Q: The target is single-stranded DNA-binding protein from Streptomycetaceae.

Target sequence: MSATVPIVGRLTADAELRYSASGTAVARFTVVSSRRTKNQNTQEWEDVDVTYWDCVAFKQLAENCVESLVKGTEVVLVGRAKQESWEDRQTGQKRSKISVVVEHIGPSLRAATAKVSKAGSGGGGRQESRQGRGGAQRVPEGDPWASGAPQGGGGGWGGDEPPF

Starting minibinder sequence: DRERRRREARRLLRRFLRRYVEDDDRVDNFIDFFFDLYDDEDDENGPDVAEFSLYNFMAREGIDEEEEALAVMRRIIELRQ

This is the structural model for those sequences.
């Protein structure tokens, strides 16, 4: 059973998207975690306990990461740690690397807001009738808030009808 | 035969890597790791995780043959179906 780890940090660069031999989307990115502390000698804030996490995501999650996350985005994620060990070919020293296979990830809202859109809009086996209902209802245009948008009211927020 | 196909998949990967890496132990240790990832039944992404580990290994060893690696991966996928 591989270790499941929660990680909070920020992307050091935009995620890279590639495709495997089987055609699966693969996103790779690095997340840096750190703690800020004030150096008593210089009175400057500095990062300590800096940890770089090599992250990989697959399939729709990979595409969502590349579409949603950019350099500097603070994220909260849960993933499975995979360790590889080898000997350095030049020194003979044992080396190891931990990669995190991401299971869940989202932007941290500690200092930012986010708008959420449903992923997979191009993969619609979901009733084509919902295309006609994708946040749409045939309401009079006179009152932008009269749509019944929510009675929880209808259903999803952000474009779903009230239903439900 | 499943066991025969697994031996063939391992041999294909070994043959590829041995063209570029002289150290038998580094190659064999990586191949063991690769197939531990590939065959992890608890991870639906196992084959893709293993493939990515191959690209990482190639980068560490200075192997730049991406097209050949993709061909080897396609053969491994075929053998494992």
């Amino acid at each position: 059973m591989s270790a499941t780890v929660p990680i909070v940090g920020r992307l050091t660069a935009d995620a890279e998207l590639r495709y495997s031999a089987s055609g699966t989307a693969v996103a790779r990115f690095t997340v840096v975690s750190s703690r800020r502390t004030k150096n008593q000698n210089t009175q400057e804030w500095e990062d300590v306990d800096v940890t770089y996490w090599d992250c990989v995501a697959f399939k729709q999650l990979a595409e969502n990461c590349v579409e949603s996350l950019v350099k500097g985005t603070e994220v909260v994620l849960v993933g499975r740690a995979k360790q590889e060990s080898w000997e350095d070919r030049q020194t003979g020293q044992k080396r190891s690397k931990i990669s995190v296979v991401v299971e869940h990830i989202g932007p941290s809202l500690r200092a930012a807001t986010a708008k959420v859109s449903k992923a997979g809009s191009g993969g619609g086996g979901r009733q084509e009738s919902r295309q006609g209902r994708g946040g749409a209802q045939r309401v009079p245009e006179g009152d932008p808030w009269a749509s019944g948008a929510p009675q929880g009211g209808g259903g999803g927020w952000g474009g779903d009808e009230p239903p439900f | 035969d499943r066991e025969r196909r697994r031996r063939e998949a391992r041999r294909l990967l070994r043959r590829f890597l041995r063209r570029y890496v002289e150290d038998d132990d580094r190659v064999d240790n990586f191949i063991d790791f690769f197939f531990d990832l590939y065959d992890d039944e608890d991870d639906e992404n196992g084959p893709d995780v293993a493939e990515f580990s191959l690209y990482n290994f190639m980068a560490r060893e200075g192997i730049d043959e991406e097209e050949e690696a993709l061909a080897v991966m396609r053969r491994i996928i075929e053998l494992r179906q």

A: Every structure and binding outcome discussed here is a computed prediction rather than a measurement.

Q: How does F52P in the binder alter its interaction with the target?

A: The predicted interaction is diminished, so the starting design remains the incumbent. F52, in helix 3, rests against target R28 and V56, whereas proline only grazes R28. Losing the ring probably leaves that strand surface uncovered, and proline may also distort the helix.

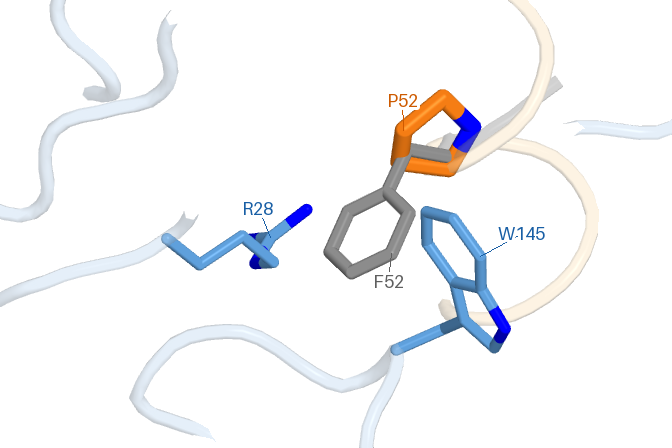
F52P near target R28 and W145, with the old binder laid onto the new pose, the old side chain gray, the new one orange and target residues blue. Each close-up shows one of several predicted models, with close polar atoms joined by dashes; the discussion ignores those that don't recur across predictions.

Q: What's the verdict on D40V?

A: Unfavourable, with weaker predicted binding. D40, in a binder loop, forms a salt bridge with target K82. Valine has no charge to offer the lysine and finds no lasting contact, and the binder shifts position. The incumbent stays.

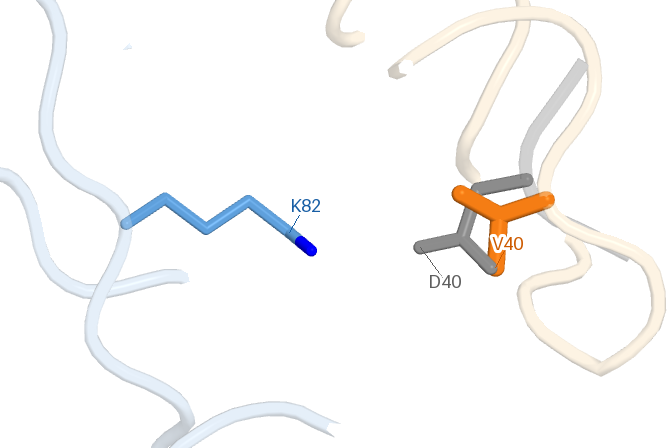
D40V beside target K82.

Q: What impact does E44Y have on binding strength?

A: Computed binding strength decreases, and the mutation is dropped. Binder loop residue E44 only brushes target K59, while tyrosine lies against it and makes a backbone hydrogen bond. The pose moves, and binder D48 gains a salt bridge to K59. However, binder D40, D48 and N56 lose their polar links to target K82, S20 and R28 respectively, which may outweigh the gains.

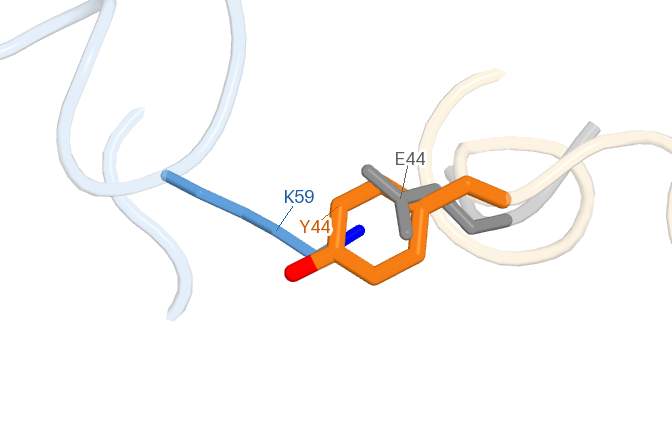
E44Y beside target K59.

Q: How does R26V change binding?

A: It leaves modelled binding about as is, so the incumbent keeps R26. Either side chain at this helix 2 position leans on target R89, suggesting that the charge matters little in this pose. The bridge from binder D40 to target K82 disappears without evident cost.

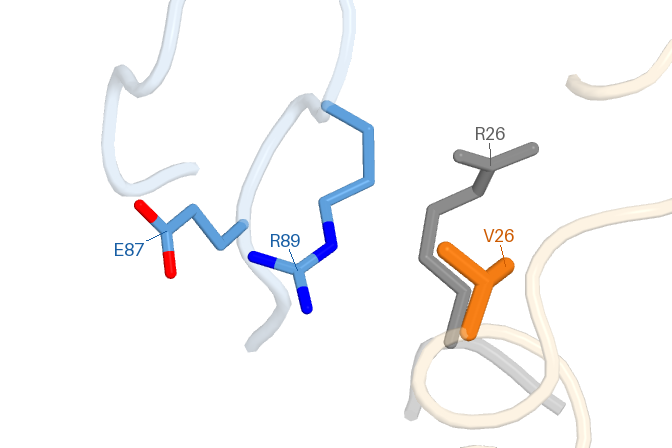
R26V near target E87 and R89.

Q: How does E51A alter the interaction?

A: The predicted interaction is essentially unaltered, and the incumbent stays. E51, in helix 3, sits against target S20 and A21 and hydrogen-bonds to the A21 backbone. Alanine gives this up, and binder D48 loses its hold on target S20 and T24. The shifted pose may compensate, as binder N29, L37 and D42 pick up target S85, K82 and R80 respectively.

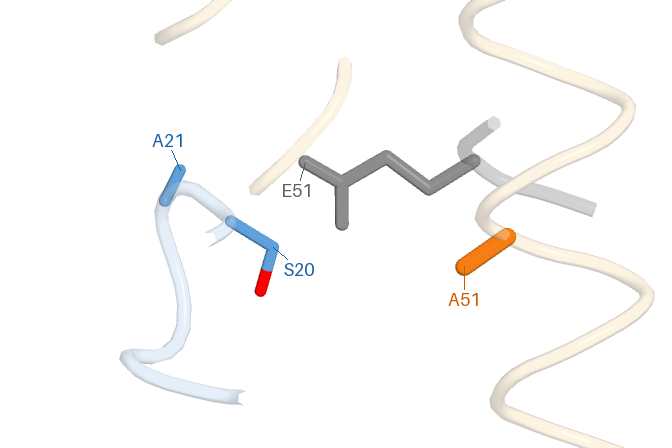
E51A near target S20 and A21.

Q: What's the verdict on R74S?

A: Unfavourable: binding is expected to weaken, so R74 stays. Both side chains at this helix 4 position scarcely reach target A21, so the local contacts don't explain the result. The effect may be indirect, since binder D40 loses its bridge to target K82 and binder N56 its hydrogen bond to target R28.

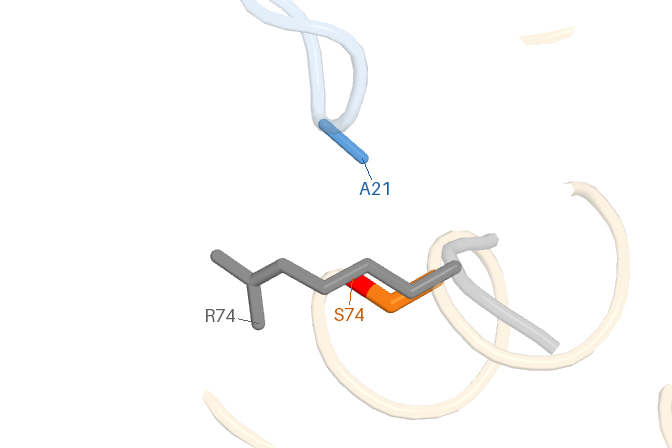
R74S near target A21.

Q: What impact does R60E have on binding strength?

A: Predicted binding strength increases, and this mutant becomes the incumbent. R60, in helix 3, pairs with target E84 and lies against W86, while glutamate instead forms a salt bridge with target K97. As the binder resettles, its R26 leaves target R89 and takes over E84 and W86, and its D23 meets R89. Binder D40 and E61 lose their bridges to target K82 and R89. The benefit plausibly comes from giving both target E84 and K97 an oppositely charged partner.

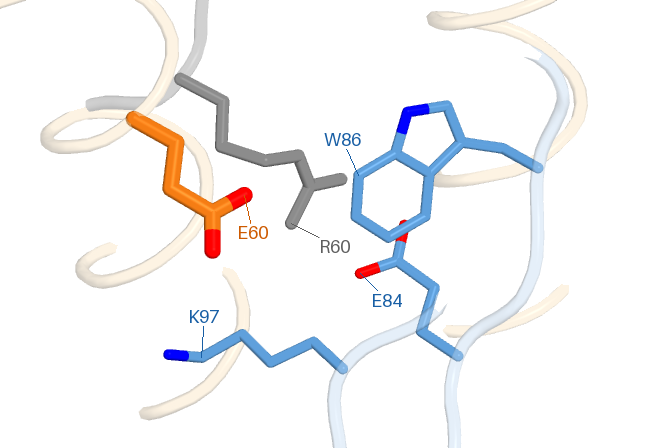
R60E among target E84, W86 and K97.

Q: How does L70F change binding?

A: It boosts modelled binding and joins R60E in the incumbent. L70, in helix 4, contacts target A21, and phenylalanine reaches S20 as well. The broader ring probably covers more of this spot, where a target strand runs into a loop.

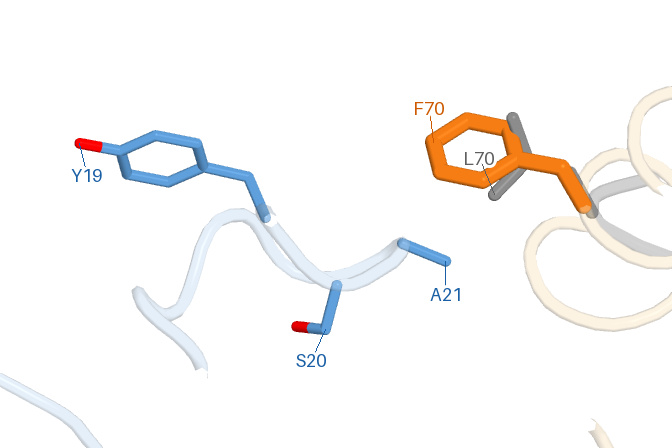
L70F near target Y19, S20 and A21.

Q: How does D42E alter the interaction?

A: The computed interaction is much the same, so the mutation isn't kept. Binder loop residue D42 has no stable target partner, and the longer glutamate carries the same charge and merely skims target M1.

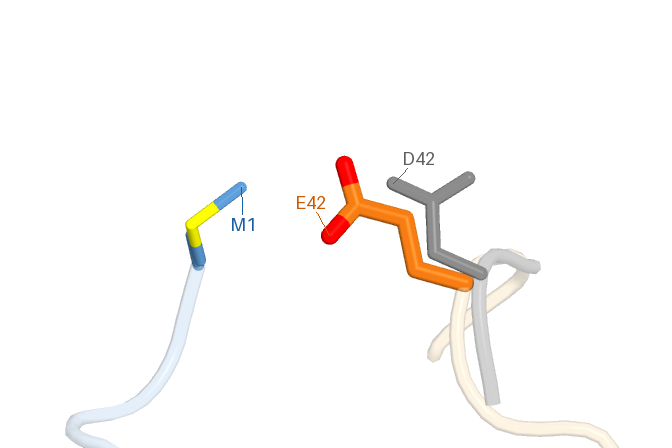
D42E near target M1.

Q: What's the verdict on R74Q?

A: Neutral. Predicted binding is about unchanged, and the incumbent stays. Glutamine, like arginine, makes only glancing contact with target A21. Set beside R74S, this hints that length or helix preference matters more than charge here, although the two mutants come from different incumbents.

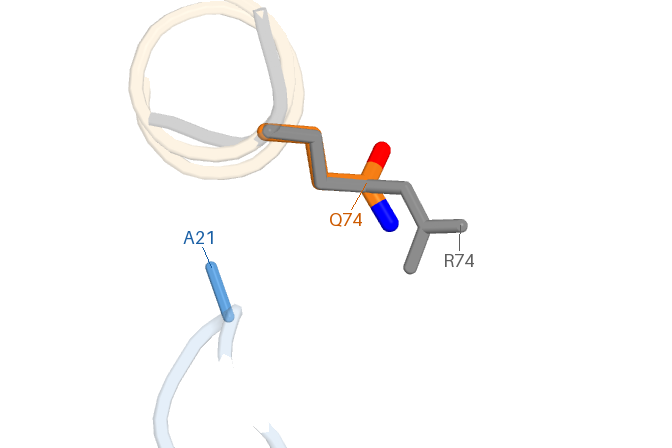
R74Q near target A21.

Q: What impact does E61H have on binding strength?

A: Modelled binding strength increases, making R60E+E61H+L70F the incumbent. E61, in helix 3, has already lost its bridge to target R89, and histidine makes no persistent target contact either. The contacts don't explain the gain, though removing a negative charge beside binder E60 might help.

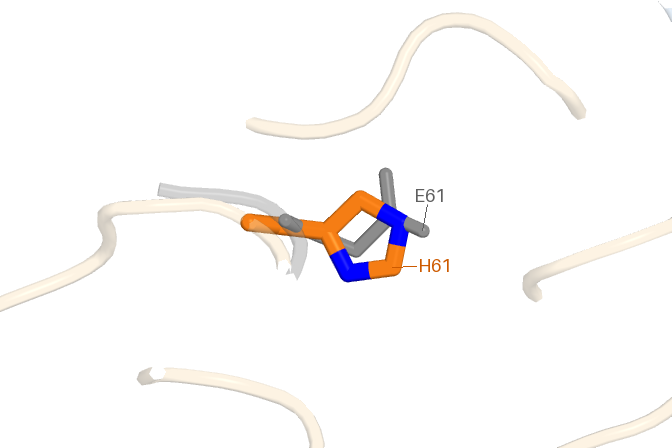
E61H, with no target residue close enough to be drawn.

Q: How does R26Y change binding?

A: It sharply erodes predicted binding, so the incumbent stands. Binder R26 now bridges to target E84 and rests on W86, despite the like charge of target K97 nearby. Tyrosine keeps W86 and contacts target E87, hydrogen-bonding to its backbone, but loses the salt bridge.

The pose also moves. Binder F57 and E60 gain target W86 and R95 respectively, while binder N29 loses target S85 and W86, and binder V49 loses target V101. Since R26V is tolerated in the starting design, arginine seems to become important once it pairs with E84.

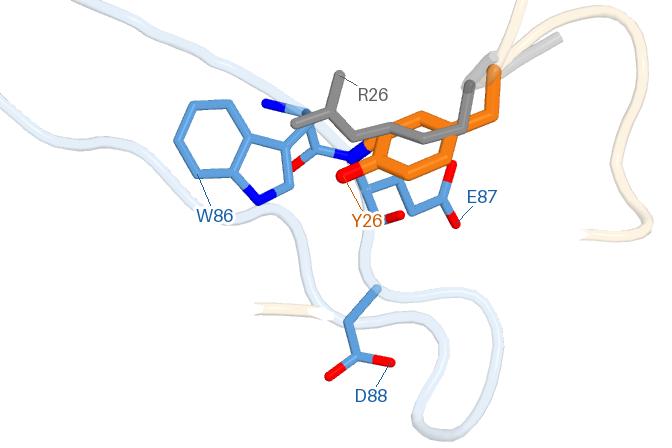
R26Y near target W86, E87 and D88, with the old binder laid onto the new pose.

Q: How does D42E alter the interaction in this incumbent?

A: It again leaves the predicted interaction about unaltered and isn't kept. Neither acid holds a target contact from this loop position, so the extra length apparently adds nothing.

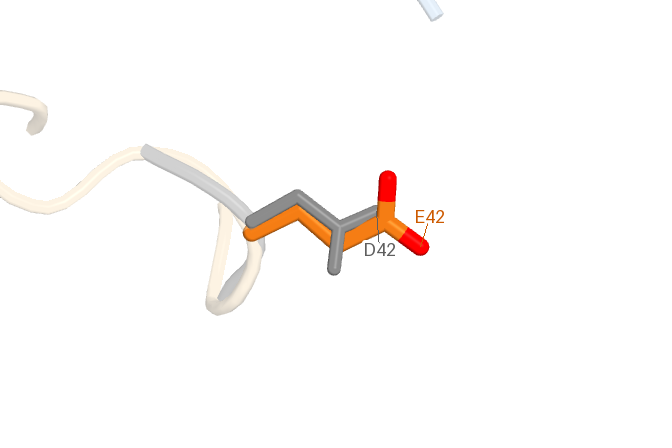
D42E, with the old binder laid onto the new pose and no target residue close enough to be drawn.

Q: What's the verdict on F30V?

A: Unfavourable, with weaker computed binding, so F30 stays. Both residues lie at the fringe of target E84, and that contact doesn't account for the drop. The smaller, beta-branched valine may support helix 2 or the binder's core less well.

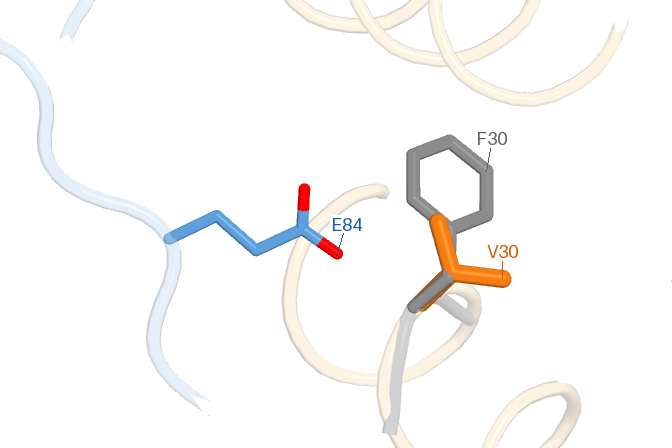
F30V near target E84.

Q: What impact does E66L have on binding strength?

A: Predicted binding strength decreases greatly, and the incumbent stays. E66, in helix 4, forms a salt bridge with target R18. Leucine cannot, and only grazes target F164. In the altered pose, binder N56 loses its hydrogen bond to target D54, and binder I77 comes away from target A21 and S22. The charge pair probably helps hold helix 4 in place.

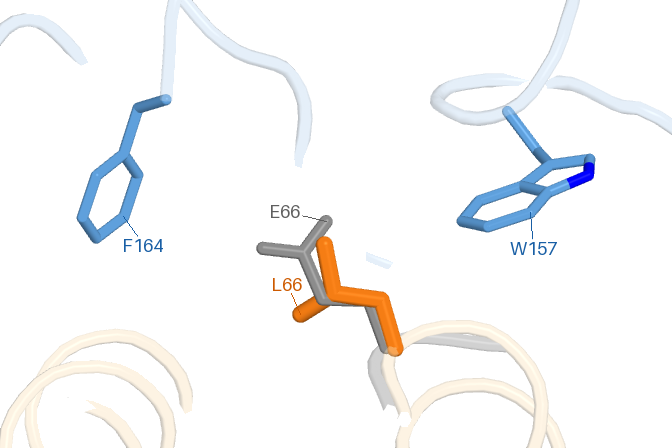
E66L near target W157 and F164, with the old binder laid onto the new pose.

Q: Which design is best overall?

A: R60E+E61H+L70F, which is predicted to bind far better than the start and has a confidently modelled interface.

Its sequence: DRERRRREARRLLRRFLRRYVEDDDRVDNFIDFFFDLYDDEDDENGPDVAEFSLYNFMAEHGIDEEEEAFAVMRRIIELRQ

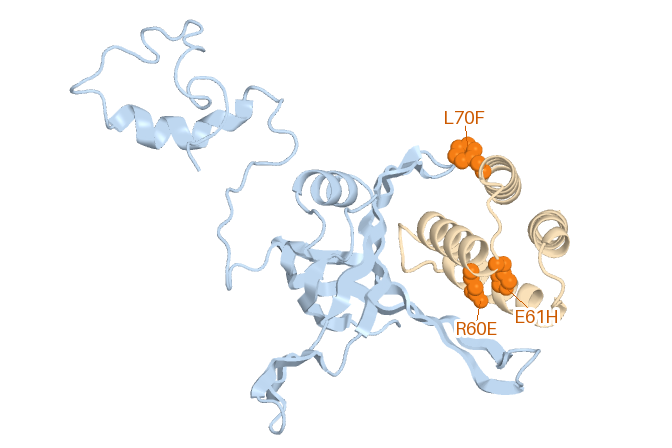
The whole final complex, with the target pale blue, the binder pale orange and the side chains of R60E+E61H+L70F as orange spheres.

Q: What does this target want from a binder?

A: The predictions favour matched charges along the target's strands: glutamate at binder position 60 for target K97, arginine at 26 for target E84, and glutamate at 66 for target R18. They also favour aromatic cover, with binder F52 on target R28 and V56, and binder F70 on target A21. Histidine is preferred to glutamate at binder position 61, for no clear contact reason.

Other modelled contacts aren't tested by mutation. Binder D48 hydrogen-bonds to target S20, S22 and T24, and binder N56 to target R28 and D54. Binder D43 pairs with target K82, while binder F33, L37, V49 and I77 supply nonpolar packing.

The predictions disfavour proline at binder position 52, replacing the paired charges at 26 and 66 with tyrosine and leucine, and trading the loop acids at 40 and 44 for valine and tyrosine. They also disfavour shrinking binder F30 to valine or R74 to serine, even where those side chains hardly meet the target.